# Fitting a nanobody to a hydrophobic patch edged with charge

A site that mixes exposed hydrocarbon with charged side chains asks two things of a binder: cover the nonpolar surface, and compensate any polar groups that lose their water. The target here, a transcriptional repressor smtB homolog from Bacillota, presents such a mixture on a mostly helical surface.

Target sequence: MSSELTPADDEVYYLSEFFKVFADSTRIKILFVLREGEKCVNDIAAGLEMSQSSISHQLRVLKQNRLVKFRRDGKTIYYSLADDHVVNILCQGLEHIEE

Starting nanobody (VHH) sequence: AVQLQASGGGFVQPGGSLRLSCAASGFTRFSYTMGWFRQAPGKEREFVSSILVLVNSTNYADSVKGRFTISRDNSKNTVYLQMNSLRAEDTATYYCAKRDLRSPGPRYDYWGQGTQVTVSS

Here is the predicted structure of the unmutated complex.
């Protein structure tokens, strides 16, 4: 991160809210599953052995916070990670805790 | 260096069961996906099953769903493939492979030697 300017209070607040989205083990699991490739709700739920409703709820939170995106193919919705930044954050956190 | 040792293959009658093992050595992290692939003579290698170890998320090819189960031993660095209701078309050399989370895309970086599974009446 550049040190040229101190972030405004609004930017610090939004950054704080962004990191709070990662503070849930189910959301972290979903993000790692989607690191492997796009998946629909049924496949995410089956792989994690969790209910479809729980996964769908958490995907809505992740989408609202732009950590995941989706596309439609017929009646099926496929989710994926929004961009490479999400991958980088997950990997850096994992490397830190594995020290 | 990472080394993968696949074992547990053999001869079995249709409807029988086998349990394959893939022991991993030479790595220091749990941040990986372990996959099983198979290849019959004259055919392309095909995906069978995988497990994302960190979050214990499993995936299966449609041809094996309900018959095969992938699992990991919590106390060992070993992944298993329980193969039930075996059919002649399951005859193949089975390979285990590993992919680190940092690897781009779905490509597996490390491959074990194969173990032969033969299903014949």
């Amino acid at each position: 991160m550049s040190s040229e300017l101190t972030p405004a209070d609004d930017e610090v607040y939004y950054l704080s809210e962004f990191f709070k989205v990662f503070a849930d083990s189910t959301r972290i699991k979903i993000l790692f599953v989607l690191r492997e490739g796009e998946k629909c709700v049924n496949d995410i739920a089956a792989g994690l052995e969790m209910s479809q409703s729980s996964i769908s709820h958490q995907l809505r939170v992740l989408k609202q916070n732009r950590l995941v995106k989706f596309r439609r193919d017929g009646k099926t919705i496929y989710y994926s990670l929004a961009d490479d930044h999400v991958v980088n954050i997950l990997c850096q956190g994992l490397e830190h805790i594995e020290e | 260096a990472v080394q993968l040792q696949a074992s547990g293959g053999g001869f079995v009658q249709p409807g029988g069961s086998l349990r394959l093992s893939c022991a991993a050595s030479g790595f220091t992290r749990f941040s990986y996906t372990m996959g099983w692939f198979r290849q019959a003579p004259g055919k392309e290698r095909e995906f069978v099953s995988s497990i994302l170890v960190l979050v214990n998320s499993t995936n299966y090819a449609d041809s094996v769903k309900g018959r095969f189960t992938i699992s990991r031993d919590n106390s060992k660095n070993t992944v298993y493939l329980q193969m039930n209701s075996l059919r002649a078309e399951d005859t193949a050399t089975y390979y285990c492979a590993k992919r680190d989370l940092r690897s781009p895309g779905p490509r597996y970086d490390y491959w074990g030697q194969g173990t032969q599974v033969t299903v014949s009446s």

All structures and outcomes below are computed predictions, with no measurements behind them. Numbering runs sequentially along each chain and follows no antibody scheme.

At the start, the binder's CDR1 meets target L94, E98 and E36. CDR2 lies against target K29, F32, V33, L48 and L94, and binder T58 makes a backbone-to-backbone hydrogen bond with target G47. CDR3 engages target R35 and E36. Each candidate is made from the best design so far, the incumbent, and compared with it. Edits always refer to the binder.

## R99K

R99, in CDR3, forms a salt bridge with target E36 but also lies near the positive charge of target R35. Lysine keeps the charge on a smaller head group. When binding to the target is modelled for the R99K variant, it binds about as strongly as the incumbent, which stays.

K99 finds no stable partner, and binder R29 loses its packing and salt bridge with target E98. Arginine's attraction to E36 may be roughly offset by repulsion from R35.

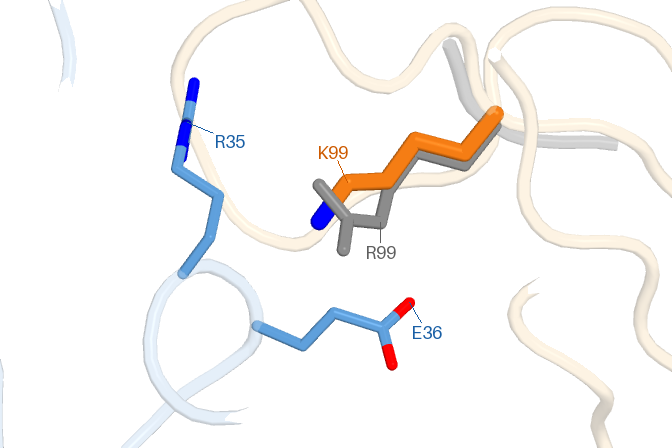
R99K beside target R35 and E36, with the old side chain in gray, the new one in orange and target residues in blue. Each close-up shows one of several predicted models, with close polar atoms joined by dashes; the discussion ignores those that don't recur across predictions.

## R99I

This candidate replaces the same arginine, next to target R35 and E36, with uncharged, branched isoleucine. The predicted summary for R99I is a neutral change, and the edit is not kept.

I99 only grazes E36, and the salt bridge from binder R29 to target E98 again disappears. A positive charge at position 99 seems to bring little net benefit.

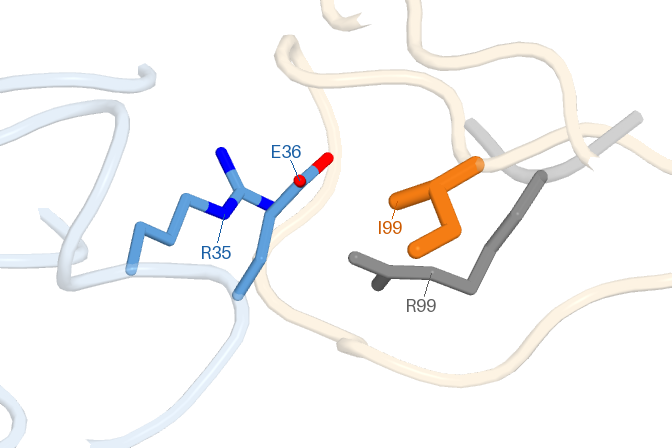
R99I with target R35 and E36.

## G105S

G105, in CDR3, has no consistent contact with the target. Serine adds a hydroxyl and restricts the backbone. The G105S variant's affinity is estimated to be higher than the incumbent's, so it becomes the new incumbent.

S105 itself merely brushes target R35. Elsewhere, binder P104 settles against target C91 and binder S57 hydrogen-bonds to the backbone of target G47, while binder L101 loses its packing on target F32. The benefit is plausibly indirect, through the shape of the loop.

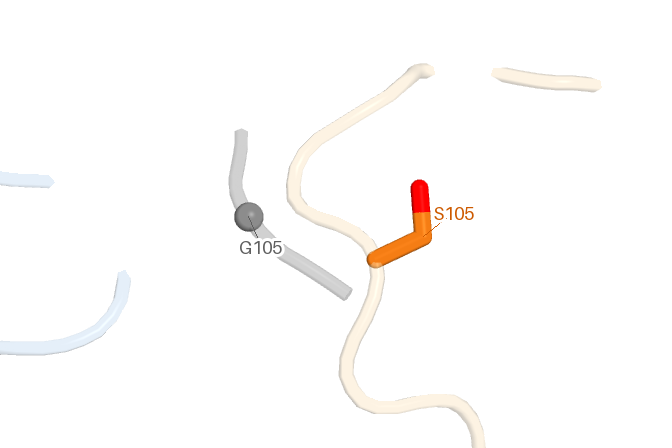
G105S, with the previous binder superimposed on the new pose and no target residue near enough to draw.

## V55M+R99I

V55, in CDR2, rests against target K29 and L48. R99 bridges to target E36 and, in this incumbent, hydrogen-bonds to the backbone of target R35 while staying near its charge. Assessed for binding, the V55M+R99I variant is predicted to bind far less strongly than the incumbent, and it is dropped.

The binder cannot be placed reliably, so there are no new contacts to interpret. Since R99I is neutral in the starting design, suspicion falls on the long methionine, but this pair does not isolate it.

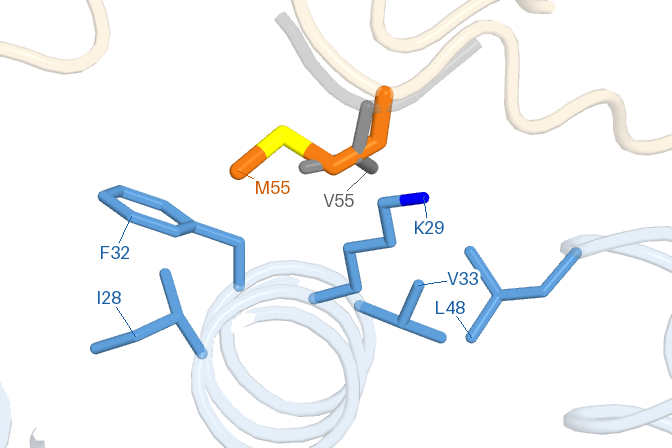
V55M among target I28, K29, F32, V33 and L48.

## L52N

L52, in CDR2, lies against target F32 and V33. Asparagine is similar in size but ends in a polar amide. In summary, L52N is computed to be neutral, and the incumbent stands.

N52 makes only glancing contact with target F32 and E36, while binder V55 gains packing on F32. That neighbor may make up for the missing leucine.

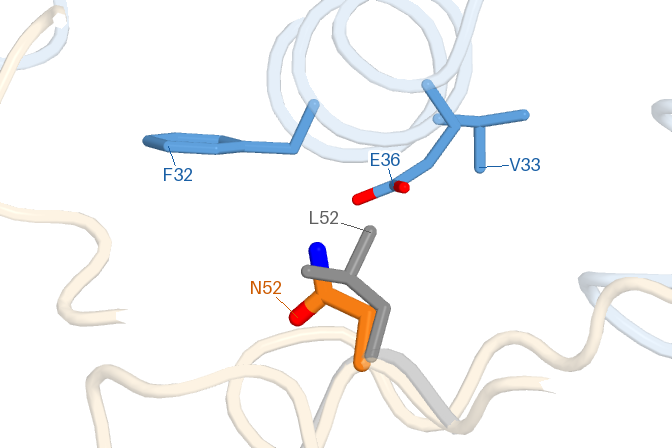
L52N near target F32, V33 and E36.

## S31R

S31, in CDR1, touches target L94 and hydrogen-bonds to target E98. Arginine offers that glutamate a full positive charge on a much longer chain. The S31R variant's estimated affinity is far below the incumbent's, so serine stays.

R31 does pack against E98 and form a salt bridge, but neither it nor binder L54 now packs on L94. The likely lesson is that an exposed ion pair cannot repay the uncovering of a hydrophobic side chain.

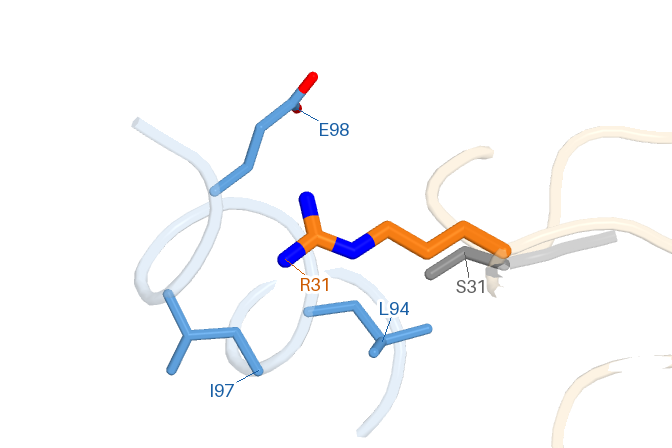
S31R with target L94, I97 and E98.

## R107E

R107, in CDR3, holds no lasting contact with the target, and glutamate reverses its charge. When its binding is modelled, the R107E variant binds about as well as the incumbent and is not adopted.

E107 is equally unengaged. The position is probably too far from the target for its charge to matter much.

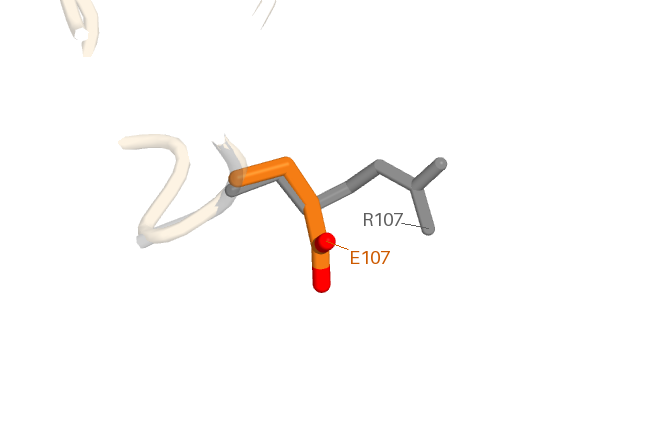
R107E, with no target residue close enough to draw.

## L101Y

L101, in CDR3, uses its backbone to hydrogen-bond with target R35. Tyrosine puts a hydroxyl-bearing ring on that backbone. The predicted summary for L101Y is a large setback, and leucine is retained.

Y101 keeps the hydrogen bond and reaches target C91 and L94. However, binder P104 loses its packing on C91, binder S31 its packing on L94, and binder S57 its bond to target G47. The ring appears to take over surface that other residues already cover.

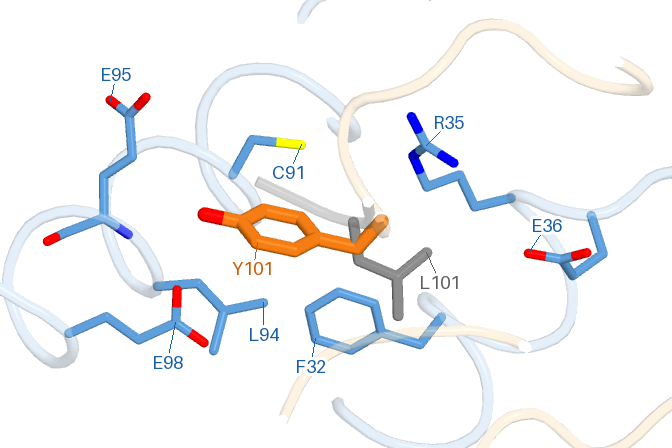
L101Y amid target residues including F32, R35, C91 and L94.

## S31T+S105G

Threonine adds a methyl group to S31, which contacts target L94 and hydrogen-bonds to target E98. S105, lightly touching target R35, returns to glycine. The affinity of S31T+S105G is estimated to be lower than the incumbent's, and neither edit is kept.

T31 holds L94 but loses the bond to E98, and G105 still skims R35. Binder V55 and L101 gain packing on target F32, and binder R102 on target C91, but the S57 and P104 contacts that arrived with G105S vanish. Undoing that edit could explain the decline, so the threonine's share is unknown.

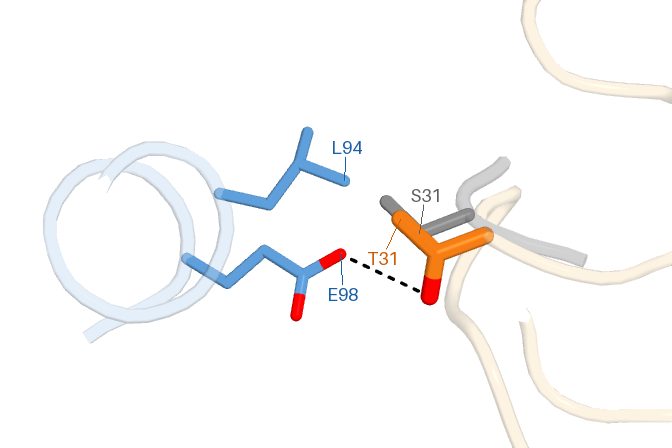
S31T beside target L94 and E98.

## L101F

L101, with its backbone bond to target R35, now receives an aromatic ring without a hydroxyl. In modelled binding, the L101F variant holds the target less strongly than the incumbent, which remains.

F101 packs widely, against target F32, R35, L90, C91 and L94. Binder V55 gains F32, binder R102 gains C91, and binder R99 moves clear of R35's charge. Yet the backbone bond at 101 is gone, as are binder L54's contact with L94 and binder S57's bond to target G47. Both aromatic edits suggest that a ring here unsettles the rest of the interface.

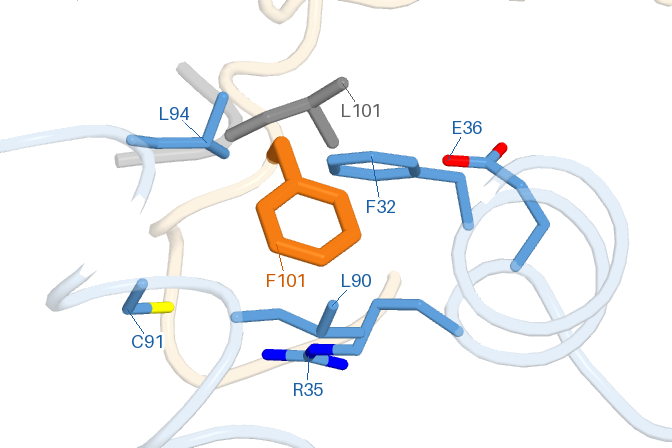
L101F with target F32, R35, E36, L90, C91 and L94.

## R99H

R99 pairs with target E36 and bonds to the backbone of target R35, close to its like charge. Histidine is shorter and mostly uncharged. The prediction for R99H amounts to a neutral change, so the incumbent is unaltered.

H99 retains only a faint contact with R35. As with lysine and isoleucine, arginine's benefits and costs appear to be removed together.

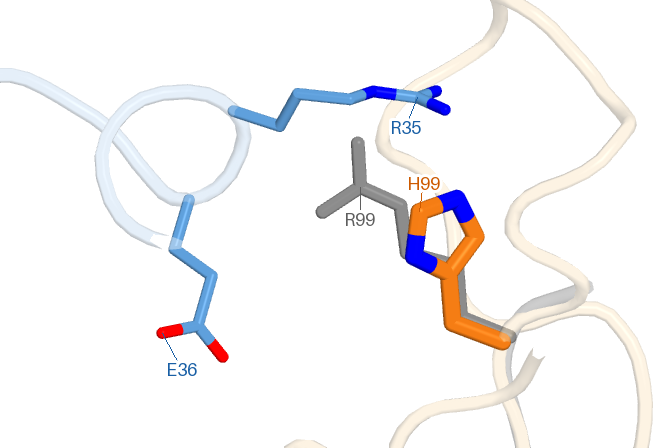
R99H next to target R35 and E36.

## V55L

V55 nestles against target K29 and L48. Leucine is one carbon larger and branches farther from the backbone. The V55L variant's affinity is estimated to fall below the incumbent's, and valine stays.

L55 keeps K29 but loses L48. Other parts of CDR2 loosen too: L52 leaves target V33, L54 leaves target L94, and T58 loses its backbone bond with target G47. A longer side chain probably props the loop away, which would also fit the methionine-containing candidate.

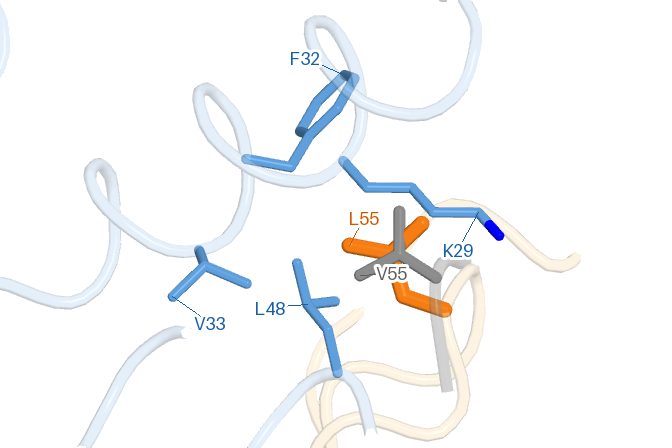
V55L with target K29, F32, V33 and L48.

## L52N+R99I

L52 covers target F32 and V33, while R99 bridges to target E36 and bonds to the backbone of target R35. This candidate makes the first position polar and the second nonpolar. Assessed for binding, L52N+R99I is predicted to bind more strongly than the incumbent, and both edits are carried forward.

N52 now hydrogen-bonds to E36 and the backbone of F32, I99 packs against E36, and binder S57 gains packing on target G47. Each edit is neutral alone, although the single R99I candidate lacks G105S. They seem to cooperate: removing arginine may free E36 to accept a bond from asparagine, with no like charge beside R35.

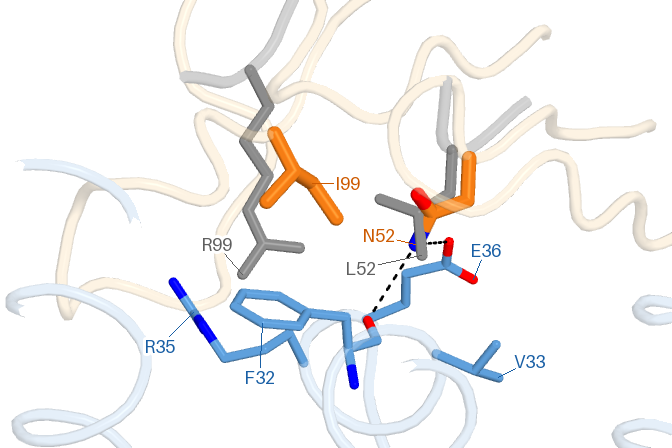
L52N+R99I with target F32, V33, R35 and E36.

## F30L

F30, in CDR1, has only marginal contact with target E98. Leucine keeps the position hydrophobic without the ring. The computed summary for F30L is a large setback, and the edit is discarded.

L30 has no persistent target contact, and binder I99 loses its packing on target E36. These contacts do not explain so large an effect; the ring may support the binder's own loop structure.

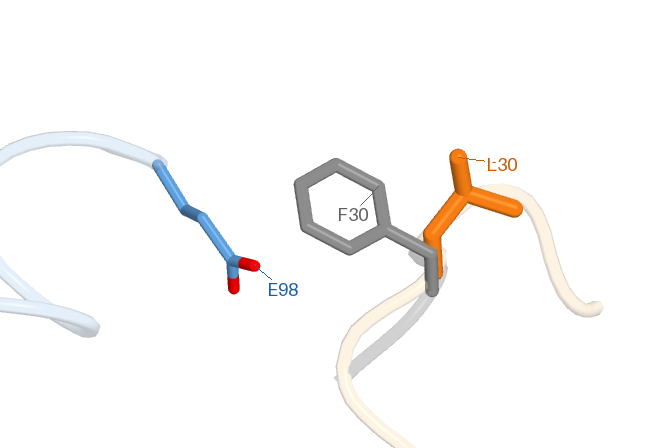
F30L near target E98.

## V55D

V55 sits against target K29 and L48. Aspartate brings a negative charge next to both the lysine and the leucine. The V55D variant's affinity is estimated to be far lower than that of the incumbent, which keeps its place.

No dependable pose emerges. Burying a carboxylate beside nonpolar residues presumably costs more than pairing with K29 could return.

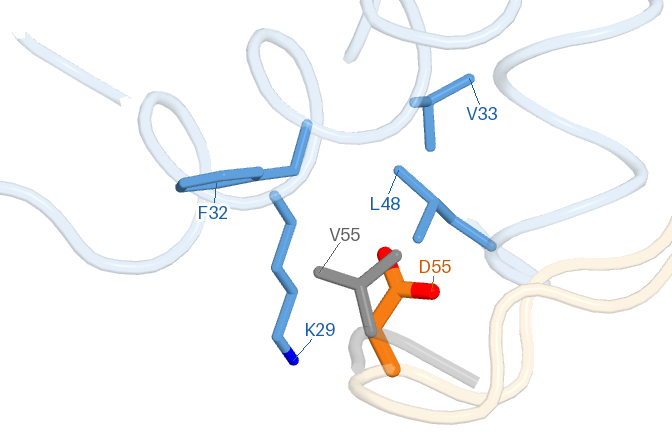
V55D, with the variant superimposed on the earlier design's pose beside target K29, F32, V33 and L48.

## R29N

R29, in CDR1, forms a salt bridge with target E98. Asparagine is shorter and neutral. When binding is modelled for R29N, the variant binds less strongly than the incumbent, so arginine is retained.

N29 scarcely reaches E98. Lost charge attraction is a plausible cause, but the bridge also disappears in the neutral R99K and R99I candidates, so that specific pairing is unlikely to be the whole explanation.

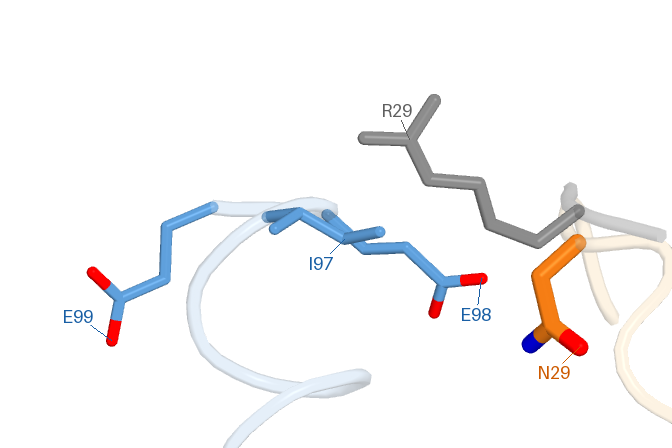
R29N with target I97, E98 and E99.

## T33V

T33, in CDR1, both packs against target E36 and hydrogen-bonds to it. Valine has nearly the same shape, with a methyl replacing the hydroxyl. The predicted summary for T33V is an improvement, and it becomes the incumbent.

Binder V33 keeps the packing without the hydrogen bond, and binder I99 no longer packs on E36. The contacts alone do not account for the gain. With binder N52 already bonded to E36, the hydroxyl may have cost more to desolvate than it returned.

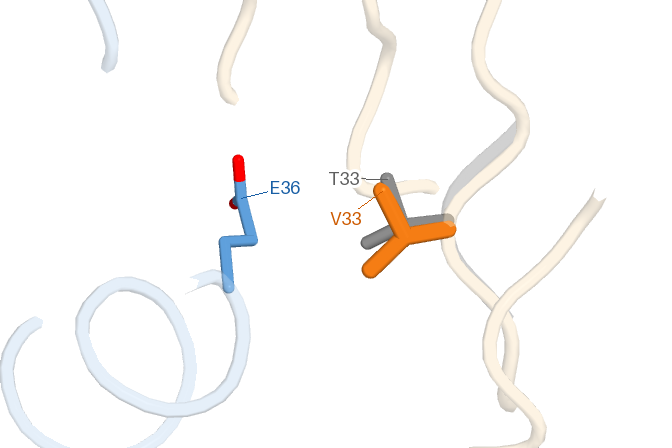
T33V against target E36.

## R107E

The charge reversal is tried on the updated incumbent, where R107 still has no regular partner on the target. The R107E variant's estimated affinity is close to the incumbent's, and the edit is not kept.

E107 again makes no stable contact, consistent with a position outside the interface.

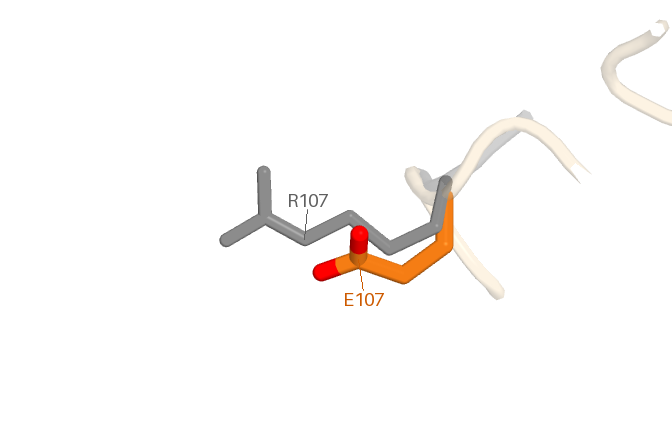
R107E, with no target residue within drawing distance.

## T33V+L52N+R99I+G105S

The best design overall carries these four edits. It is predicted to bind far better than the starting nanobody, and its interface is modelled with confidence.

Final sequence: AVQLQASGGGFVQPGGSLRLSCAASGFTRFSYVMGWFRQAPGKEREFVSSINVLVNSTNYADSVKGRFTISRDNSKNTVYLQMNSLRAEDTATYYCAKIDLRSPSPRYDYWGQGTQVTVSS

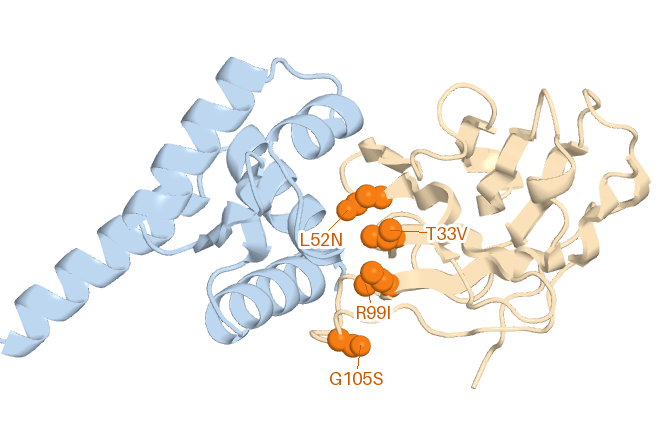
The whole final complex, with the target in pale blue, the binder in pale orange and side chains that differ from the start as orange spheres.

## What this target wants from a binder

The predictions favor closely fitted aliphatic side chains on the hydrophobic surface. Binder L54 covers target F32 and L94, compact V55 meets target K29 and L48, and L101 lies against target F32 and R35. Binder P104 covers target C91, and S57 rests on target G47 and L48.

Around target R35 and E36, they favor uncharged partners. Binder N52, introduced together with nonpolar I99, bonds to E36 and the backbone of target F32, while binder V33 packs against E36. Backbone hydrogen bonds run from binder L101, S103 and S105 to R35, and from T58 to target G47, so loop shape probably matters. Serine is preferred to glycine at 105.

Near target L94 and E98, they favor a small hydrogen-bond donor, binder S31, with positive charge nearby. In the final model, binder R102 packs on L94 and supplies the salt bridge to E98. Binder R29 and F30 also fare better than their tested replacements, though neither is a main final contact.

The predictions disfavor a longer or negatively charged side chain at binder position 55, an aromatic ring at 101 and arginine at 31. A new contact should be weighed against those it displaces, and edits that are neutral separately can be worth combining when they share a target residue.